# Designing an antibody against the CPS-53 prophage protein

The target is the CPS-53 (KpLE1) prophage protein from Enterobacteriaceae.

Target sequence: MNYIYSATTNSFYPLEMKEDYTQADSWPDDAIEVDEQVYIEFSGLPPKGKIRIAGENGFPAWSEIPPPNT

Starting antibody Fv, with each chain numbered sequentially: VH: EVQLLESGGGVVQPGGSLRLSCAASGFRFNQYDMNWVRQAPGRGLEWVSAISPLGKYTYYADSVKGRFTISRDNSKNTLYLQMNSLRAEDTAVYYCAKLYSKTGGGPDIFYFDYWGQGTLVTVSS VL: DIVMTQSPLSLPVTPGEPASISCRSSQSLVDVYGVNRLDWYLQKPGQSPQLLIYLASTRASGVPDRFSGSGSGTDFTLKISRVEAEDVGVYYCMQPLEWPLTFGQGTRLEIK

Predicted structure:
């Protein structure tokens, strides 16, 4: 199954559901196709203390959740 | 149809070992966090351990850390729990549980959508 | 670890009457996006747990609309507007915000 990632929405979308999201006006403009393993690693509950962010070249990455200000 | 079937439970003495298995079918096993949750007789649910979809991350409750090892074999759609140095307080029904995940079009969603029927582990002399 | 505390632990109810179960967490369950990460599960006698509510207030597929979830931050409530005999069992809250995942102690709902 093919997935896309949108850095703008920080979300994954199954390519097979493009028509459904387009009809709901929610398919992202900056979609890039990602390997299934990228989807699998970054779409689950984040590792402890981490959050998914848009990383380099529009791909997902894990970042540390910032501590509260002082 | 999603199915999770635990096996490997039994009676062991304190200090003994058991290996639990959970055979999964009806979904793409390698896409989901898999979990062990236990329930001592007459007691509440206690989360025990989890493993990420490709096995990169593992997590343990403090009560089992250092004694239990979670693993998965995605080619066999099977989740495992190796339990060593068993104690009386480890006596419980052990459930295999699938953590559903979805992203896109709204907030990410995580919940346990399917549970097995459980396998009983009894640790007694 | 996030501690989840339920009350009451035992809840006898007359059929047809409402029931309310409280869940309090030791830390806010609001994630960095403002979403409350709280599930409710029901374990009927002799069965595995089943999901009732996720994201604090969203009913899972097939769950009757007499079940509703509310609350935010550290205080959450499950309500049953009219208890039926099939609602008997133990209700658990659970936080899927961070590892380790943690459950409340359970609330046993019984018909009196």
């Amino acid at each position: 199954m093919n997935y896309i990632y949108s850095a703008t929405t920080n979300s994954f979308y199954p390519l097979e559901m493009k028509e459904d999201y387009t009809q709901a006006d929610s398919w992202p403009d900056d979609a890039i196709e990602v390997d299934e393993q990228v989807y699998i690693e970054f779409s689950g509950l984040p590792p402890k203390g981490k959050i998914r962010i848009a990383g380099e070249n529009g791909f997902p990455a894990w970042s540390e959740i910032p501590p509260p200000n002082t | 149809e999603v199915q999770l079937l635990e096996s490997g439970g039994g009676v062991v003495q304190p200090g003994g070992s058991l290996r639990l298995s959970c055979a999964a079918s009806g979904f793409r096993f390698n896409q989901y966090d898999m979990n062990w949750v236990r329930q001592a007789p007459g007691r509440g649910l206690e989360w025990v351990s989890a493993i990420s979809p490709l096995g990169k991350y593992t997590y343990y409750a403090d009560s089992v850390k250092g004694r239990f090892t979670i693993s998965r074999d995605n080619s066999k759609n099977t989740l495992y729990l190796q339990m060593n140095s068993l104690r009386a307080e480890d006596t419980a029904v052990y459930y295999c549980a699938k953590l559903y995940s979805k992203t896109g079009g709204g907030p990410d969603i995580f919940y346990f959508d399917y549970w097995g029927q459980g396998t009983l582990v009894t640790v007694s002399s | 670890d996030i501690v989840m505390t339920q009350s009451p632990l035992s809840l006898p109810v007359t059929p047809g009457e409402p029931a309310s179960i409280s869940c309090r967490s030791s830390q806010s369950l609001v994630d960095v996006y403002g979403v409350n990460r709280l599930d409710w599960y029901l374990q009927k006698p002799g069965q595995s747990p089943q999901l009732l509510i996720y994201l604090a207030s969203t009913r899972a597929s097939g769950v009757p609309d007499r079940f509703s979830g509310s609350g935010s931050g550290t205080d959450f409530t499950l309500k049953i507007s009219r208890v039926e005999a099939e609602d008997v069992g133990v209700y658990y809250c659970m936080q899927p915000l961070e590892w380790p995942l943690t459950f409340g102690q359970g609330t046993r709902l019984e018909i009196k």

Every structure and outcome here comes from computational prediction, and none has been measured in an experiment.

## The VH loops along the target's F12 and S43 to K48

What does VH S101T do to a CDR-H3 serine that only grazes target S43 and G44? The predicted effect is neutral, so the starting design remains the current lead. Threonine just brushes G44, and its extra methyl seems to find little to do.

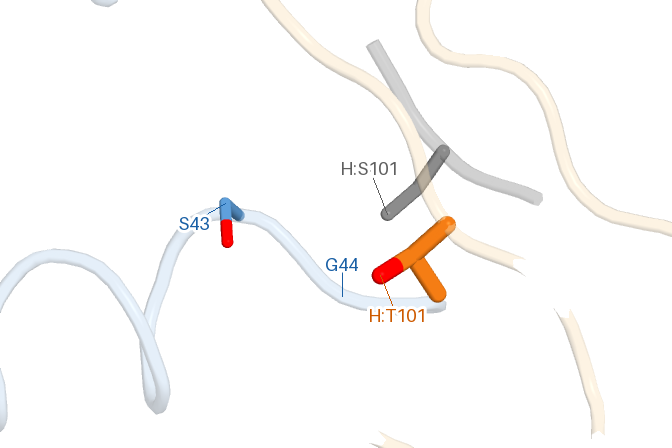
VH S101T beside target S43 and G44, with the old side chain gray, the new one orange and target residues blue. The close-ups each come from a single predicted structure, whose polar contacts are dashed; the text goes by what most predictions agree on, which may be fewer bonds.

How much does VH Y59 matter, given its light contact with target P47 and K48? Removing this CDR-H2 side chain with Y59G is expected to hurt, and the mutant has no reliable bound pose. So faint a contact hardly explains that, though glycine may loosen the loop.

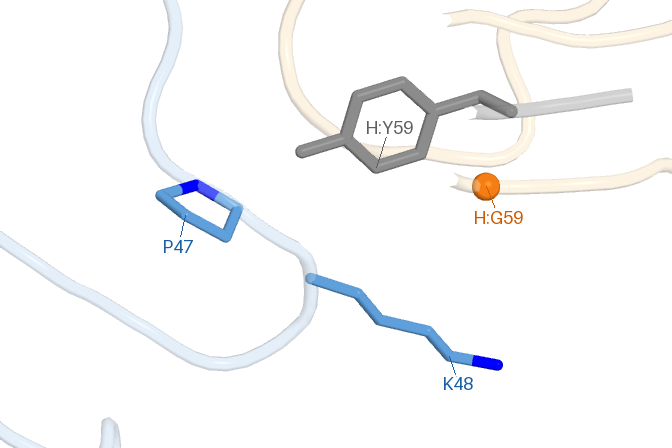
VH Y59G near target P47 and K48.

What happens when VH T103S takes a methyl off a CDR-H3 residue resting against target F12 and S43? The mutant comes out ahead in the prediction and becomes the current lead. Serine still lies against F12 and now hydrogen bonds to its backbone, perhaps because a smaller residue can settle closer.

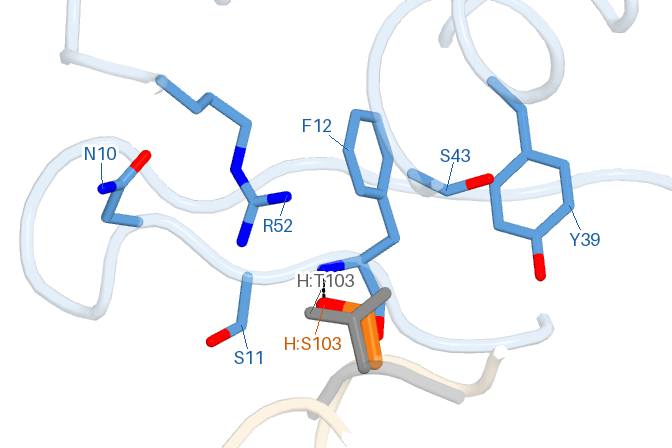
VH T103S with target F12, Y39, S43 and R52.

## CDR-H3 and CDR-L3 around the target's L45

Can VH F110I replace the CDR-H3 ring that covers target G44 and L45? It underperforms in silico. Isoleucine keeps L45 but misses G44. VH L99 also loses L45, and VH S103 trades its F12 hydrogen bond for contact with S43. A flat ring probably lies better over the exposed backbone of a glycine.

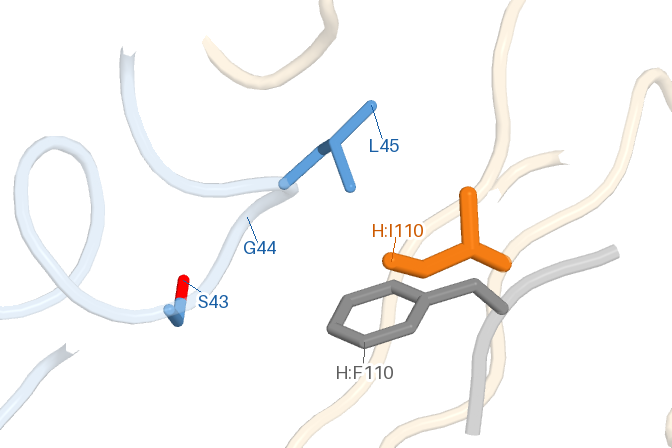
VH F110I with target G44 and L45.

Would VH F110R, long and charged, serve on that same G44 and L45 patch? The predicted effect is strongly negative, with no trustworthy pose. Burying a charge against leucine is likely to be costly.

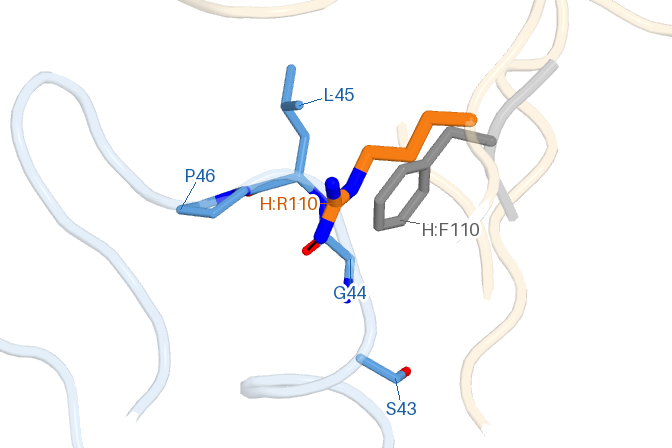
VH F110R near target G44 and L45.

And VH F110T, which swaps the ring on that patch for something small and polar? It falls far behind in the prediction, again without a dependable pose. Losing the broad nonpolar face is the likely problem across these substitutions, and F110 stays.

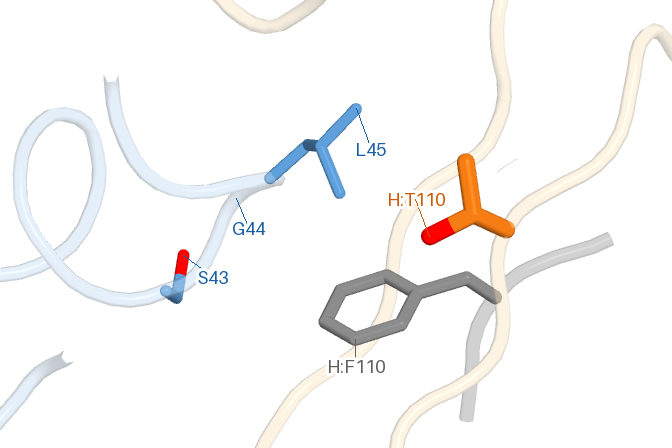
VH F110T near target S43, G44 and L45.

What about VL W99I, in CDR-L3, where tryptophan sits against target L45 and P47 and hydrogen bonds to the P46 backbone? It is predicted to destabilize the complex severely, and the antibody cannot be placed with confidence. Isoleucine is hydrophobic too, but lacks both the wide ring and its NH donor.

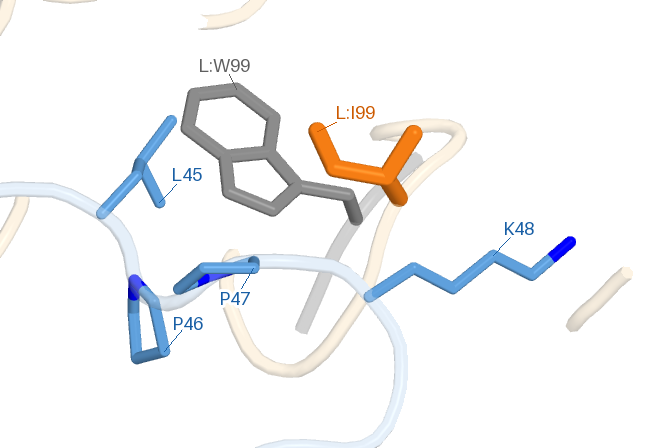
VL W99I near target L45, P46 and P47.

## CDR-H1 and CDR-H3 around the target's E36 to S43

How does VH Q31Y fare in CDR-H1, where glutamine hydrogen bonds to target E36 and leans on I40? It outperforms the current lead in silico and takes its place. Tyrosine keeps the E36 bond while packing against E36, Y39 and I40. More nonpolar contact with this helix is the likely benefit.

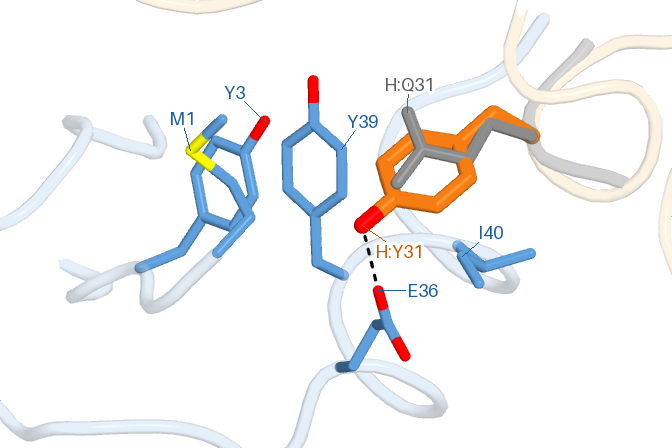
VH Q31Y with target E36, Y39 and I40.

Does VH S103 need its hydroxyl? Here the serine touches target F12 and hydrogen bonds to R52 and the F12 backbone. S103A comes out level in the prediction, and serine is retained. Alanine packs against F12 and S43 without those bonds, suggesting that small size matters more than the hydroxyl.

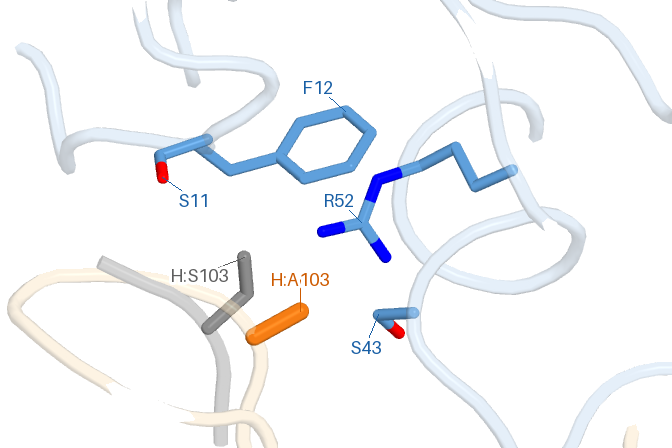
VH S103A with target F12, S43 and R52.

What if VH S101K puts a long side chain where serine skims target S43 and G44? This is predicted to stabilize the complex greatly, and the mutant becomes the current lead. Lysine packs along S43 and G44 and hydrogen bonds to S43 and the I40 backbone. It probably reaches oxygens at the helix end that serine and threonine cannot.

Nearby, VH Y57 gains contact with target K50, and VH Y59 settles against K48 and bonds to its backbone. VH S103 gives up its F12 backbone bond.

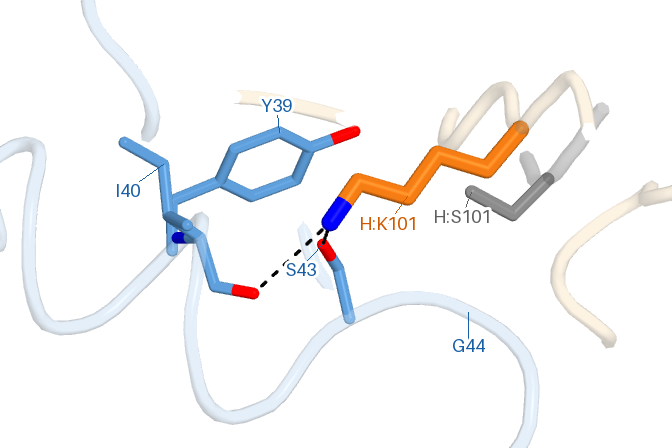
VH S101K with target I40, S43 and G44.

What is the salt bridge from VH R28 to target E36 worth? R28N makes no real difference in the prediction and is not kept. Asparagine has no lasting contact with the target, so the bridge appears dispensable, as solvent-exposed charge pairs often are.

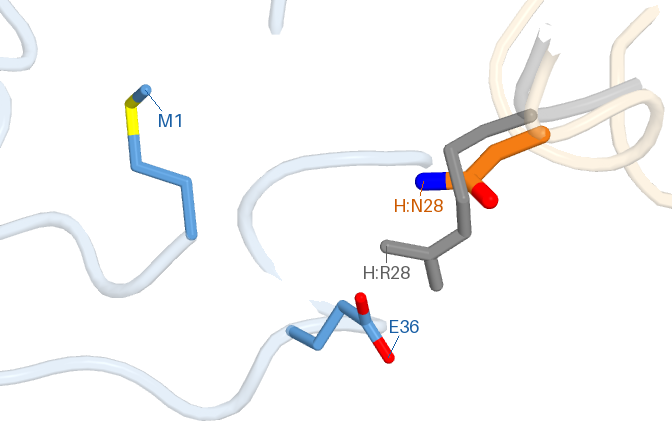
VH R28N near target M1 and E36.

Is there room for VH S103L, now that serine touches target F12 and Y39 and hydrogen bonds to Y39? The predicted effect is negative. Leucine keeps only the Y39 packing, and although VH K101 also picks up Y39, VH Y57 and Y59 lose target K50 and K48. With serine and alanine favored over threonine and leucine, this site looks tight.

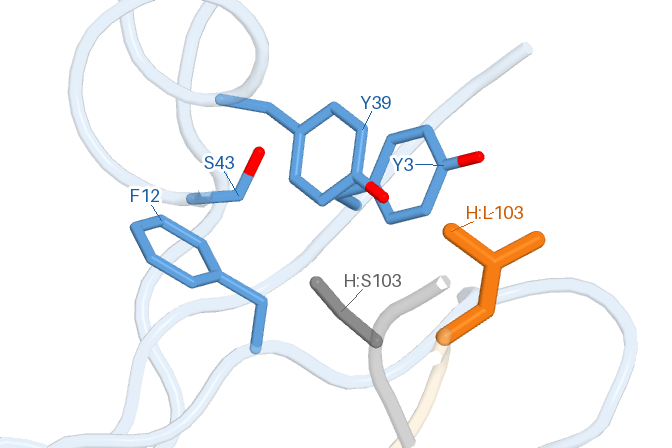
VH S103L with target F12, Y39 and S43.

## The target's L45 to K48 loop and its N10 to F12 strand

Could VL W99Q stand in for a tryptophan that now spans target L45, P47 and K48 and bonds to the P46 backbone? It underperforms badly in silico. Glutamine can donate hydrogen bonds, yet here it only touches L45. New contacts from VL D1 to target K48 and VL L101 to L45 apparently cannot make up for the ring.

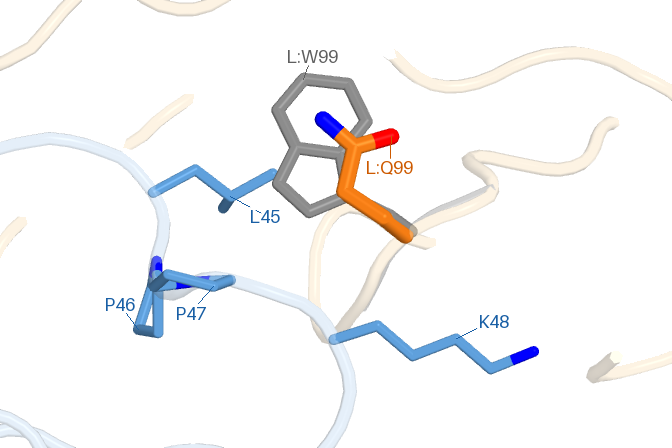
VL W99Q with target L45, P46, P47 and K48.

What does VH G104I do to a CDR-H3 glycine whose backbone hydrogen bonds to target Y21 and the F12 backbone? It is expected to hurt a great deal. Isoleucine packs against P14 and Y21 but loses those bonds. VH S103 takes over the F12 pairing, and VH Y57 and Y59 lose target K50 and K48. A branched side chain probably forces the loop out of register.

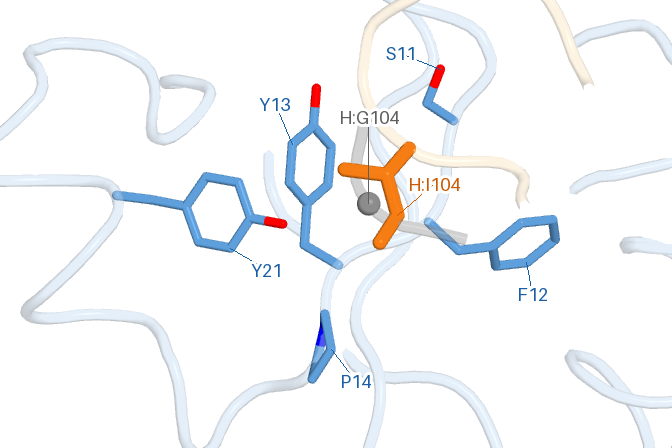
VH G104I with target F12, P14 and Y21.

How does VL W99V, a compact hydrophobe, handle tryptophan's span from target L45 to K48? It comes out far behind in the prediction. Valine touches only K48. VH D33 and Y59 pick up L45, while VH Y31 loses its bond to target E36, hinting at a shifted pose. None of these smaller replacements seems able to cover the loop.

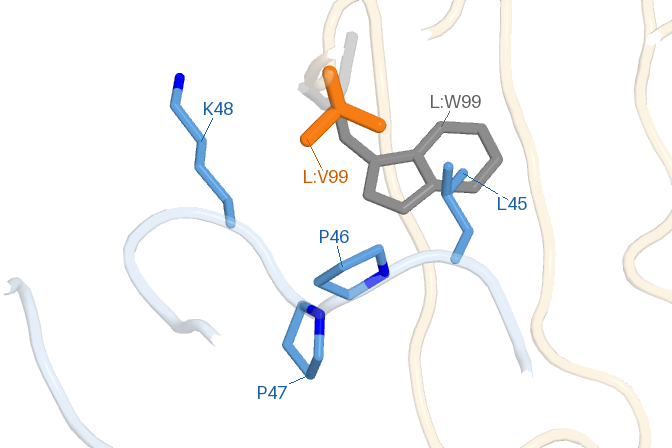
VL W99V with target L45, P47 and K48.

Does CDR-L1 need the hydrogen bond from VL Y33 to target N10? Y33V performs about equally in silico, leaving the current lead unchanged. Valine makes no steady target contact. Changes elsewhere may offset one another: VH S103 regains its F12 backbone bond, for example, while VH K101 loses its bond to the I40 backbone.

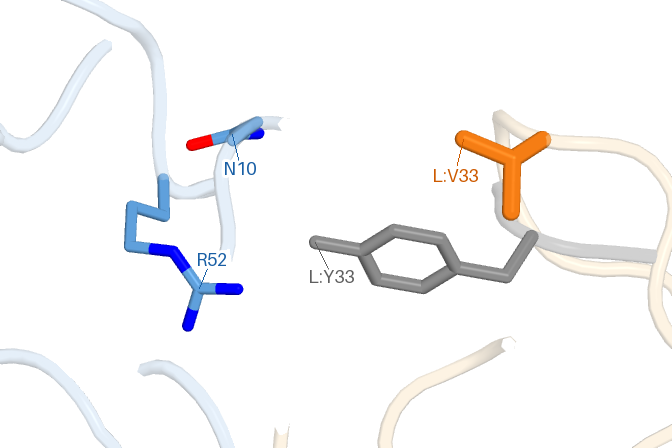
VL Y33V near target N10 and R52.

## CDR-H1 on the target's helix

What does VH Y31I make of a site where tyrosine bonds to target E36 and lies across E36, Y39 and I40? The prediction is essentially unchanged, and tyrosine stays. Isoleucine contacts only I40, which suggests that a hydrophobic partner for I40 is the main requirement.

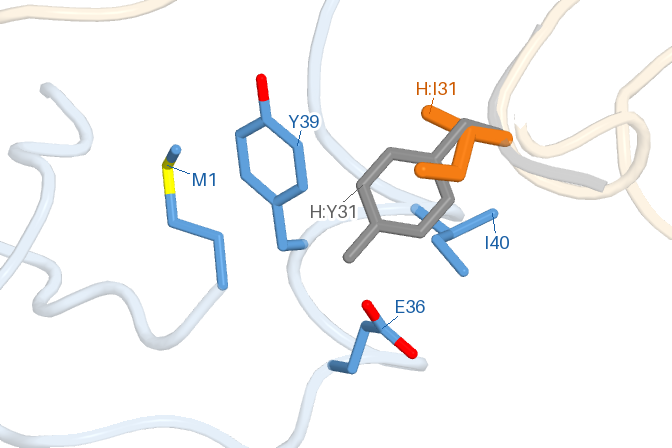
VH Y31I with target E36, Y39 and I40.

And VH Y31F, which removes just the hydroxyl that bonds to target E36? The predicted effect is neutral, so it is not adopted. Phenylalanine packs against Y3, E36, Y39 and I40, again implying that the hydrogen bond is optional.

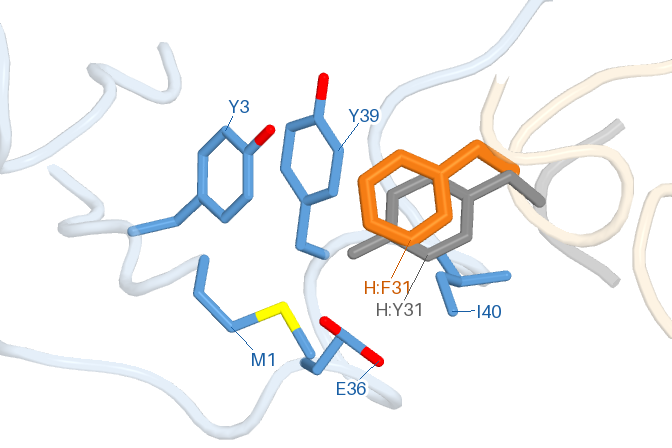
VH Y31F with target Y3, E36, Y39 and I40.

## What this target wants from a binder

The best design carries VH Q31Y/S101K/T103S. It comes out far ahead of the start in the prediction, with a confidently modelled interface.

Final sequences: VH: EVQLLESGGGVVQPGGSLRLSCAASGFRFNYYDMNWVRQAPGRGLEWVSAISPLGKYTYYADSVKGRFTISRDNSKNTLYLQMNSLRAEDTAVYYCAKLYKKSGGGPDIFYFDYWGQGTLVTVSS VL: DIVMTQSPLSLPVTPGEPASISCRSSQSLVDVYGVNRLDWYLQKPGQSPQLLIYLASTRASGVPDRFSGSGSGTDFTLKISRVEAEDVGVYYCMQPLEWPLTFGQGTRLEIK

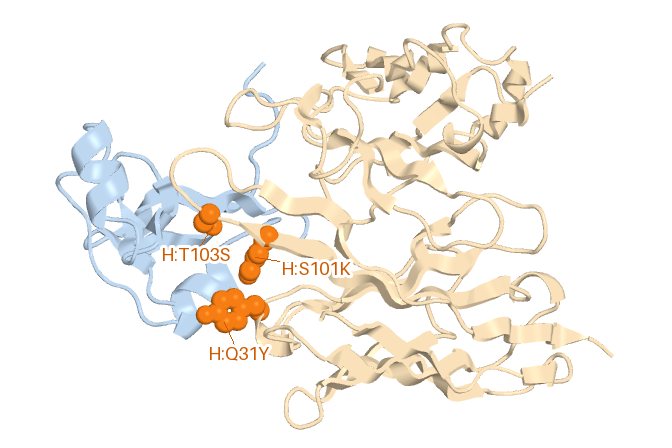
The final complex, with the target pale blue, the antibody pale orange and side chains that differ from the start as orange spheres.

The predictions favor large aromatics on the target's G44 to K48 loop: phenylalanine at VH 110 and tryptophan at VL 99, with VH Y59 retained alongside. On the helix, they favor a hydrophobic residue against target I40, whether tyrosine, phenylalanine or isoleucine at VH 31. Lysine at VH 101, reaching the I40 backbone and S43, gives the largest predicted gain.

Beside target F12, they favor small residues that let CDR-H3 approach the strand: serine or alanine at VH 103 and glycine at VH 104. The polar contacts of VH R28 and VL Y33 each look optional. The changes predicted to cost the most are shrinking VL W99, making VH F110 polar or charged, and adding bulk at VH G104.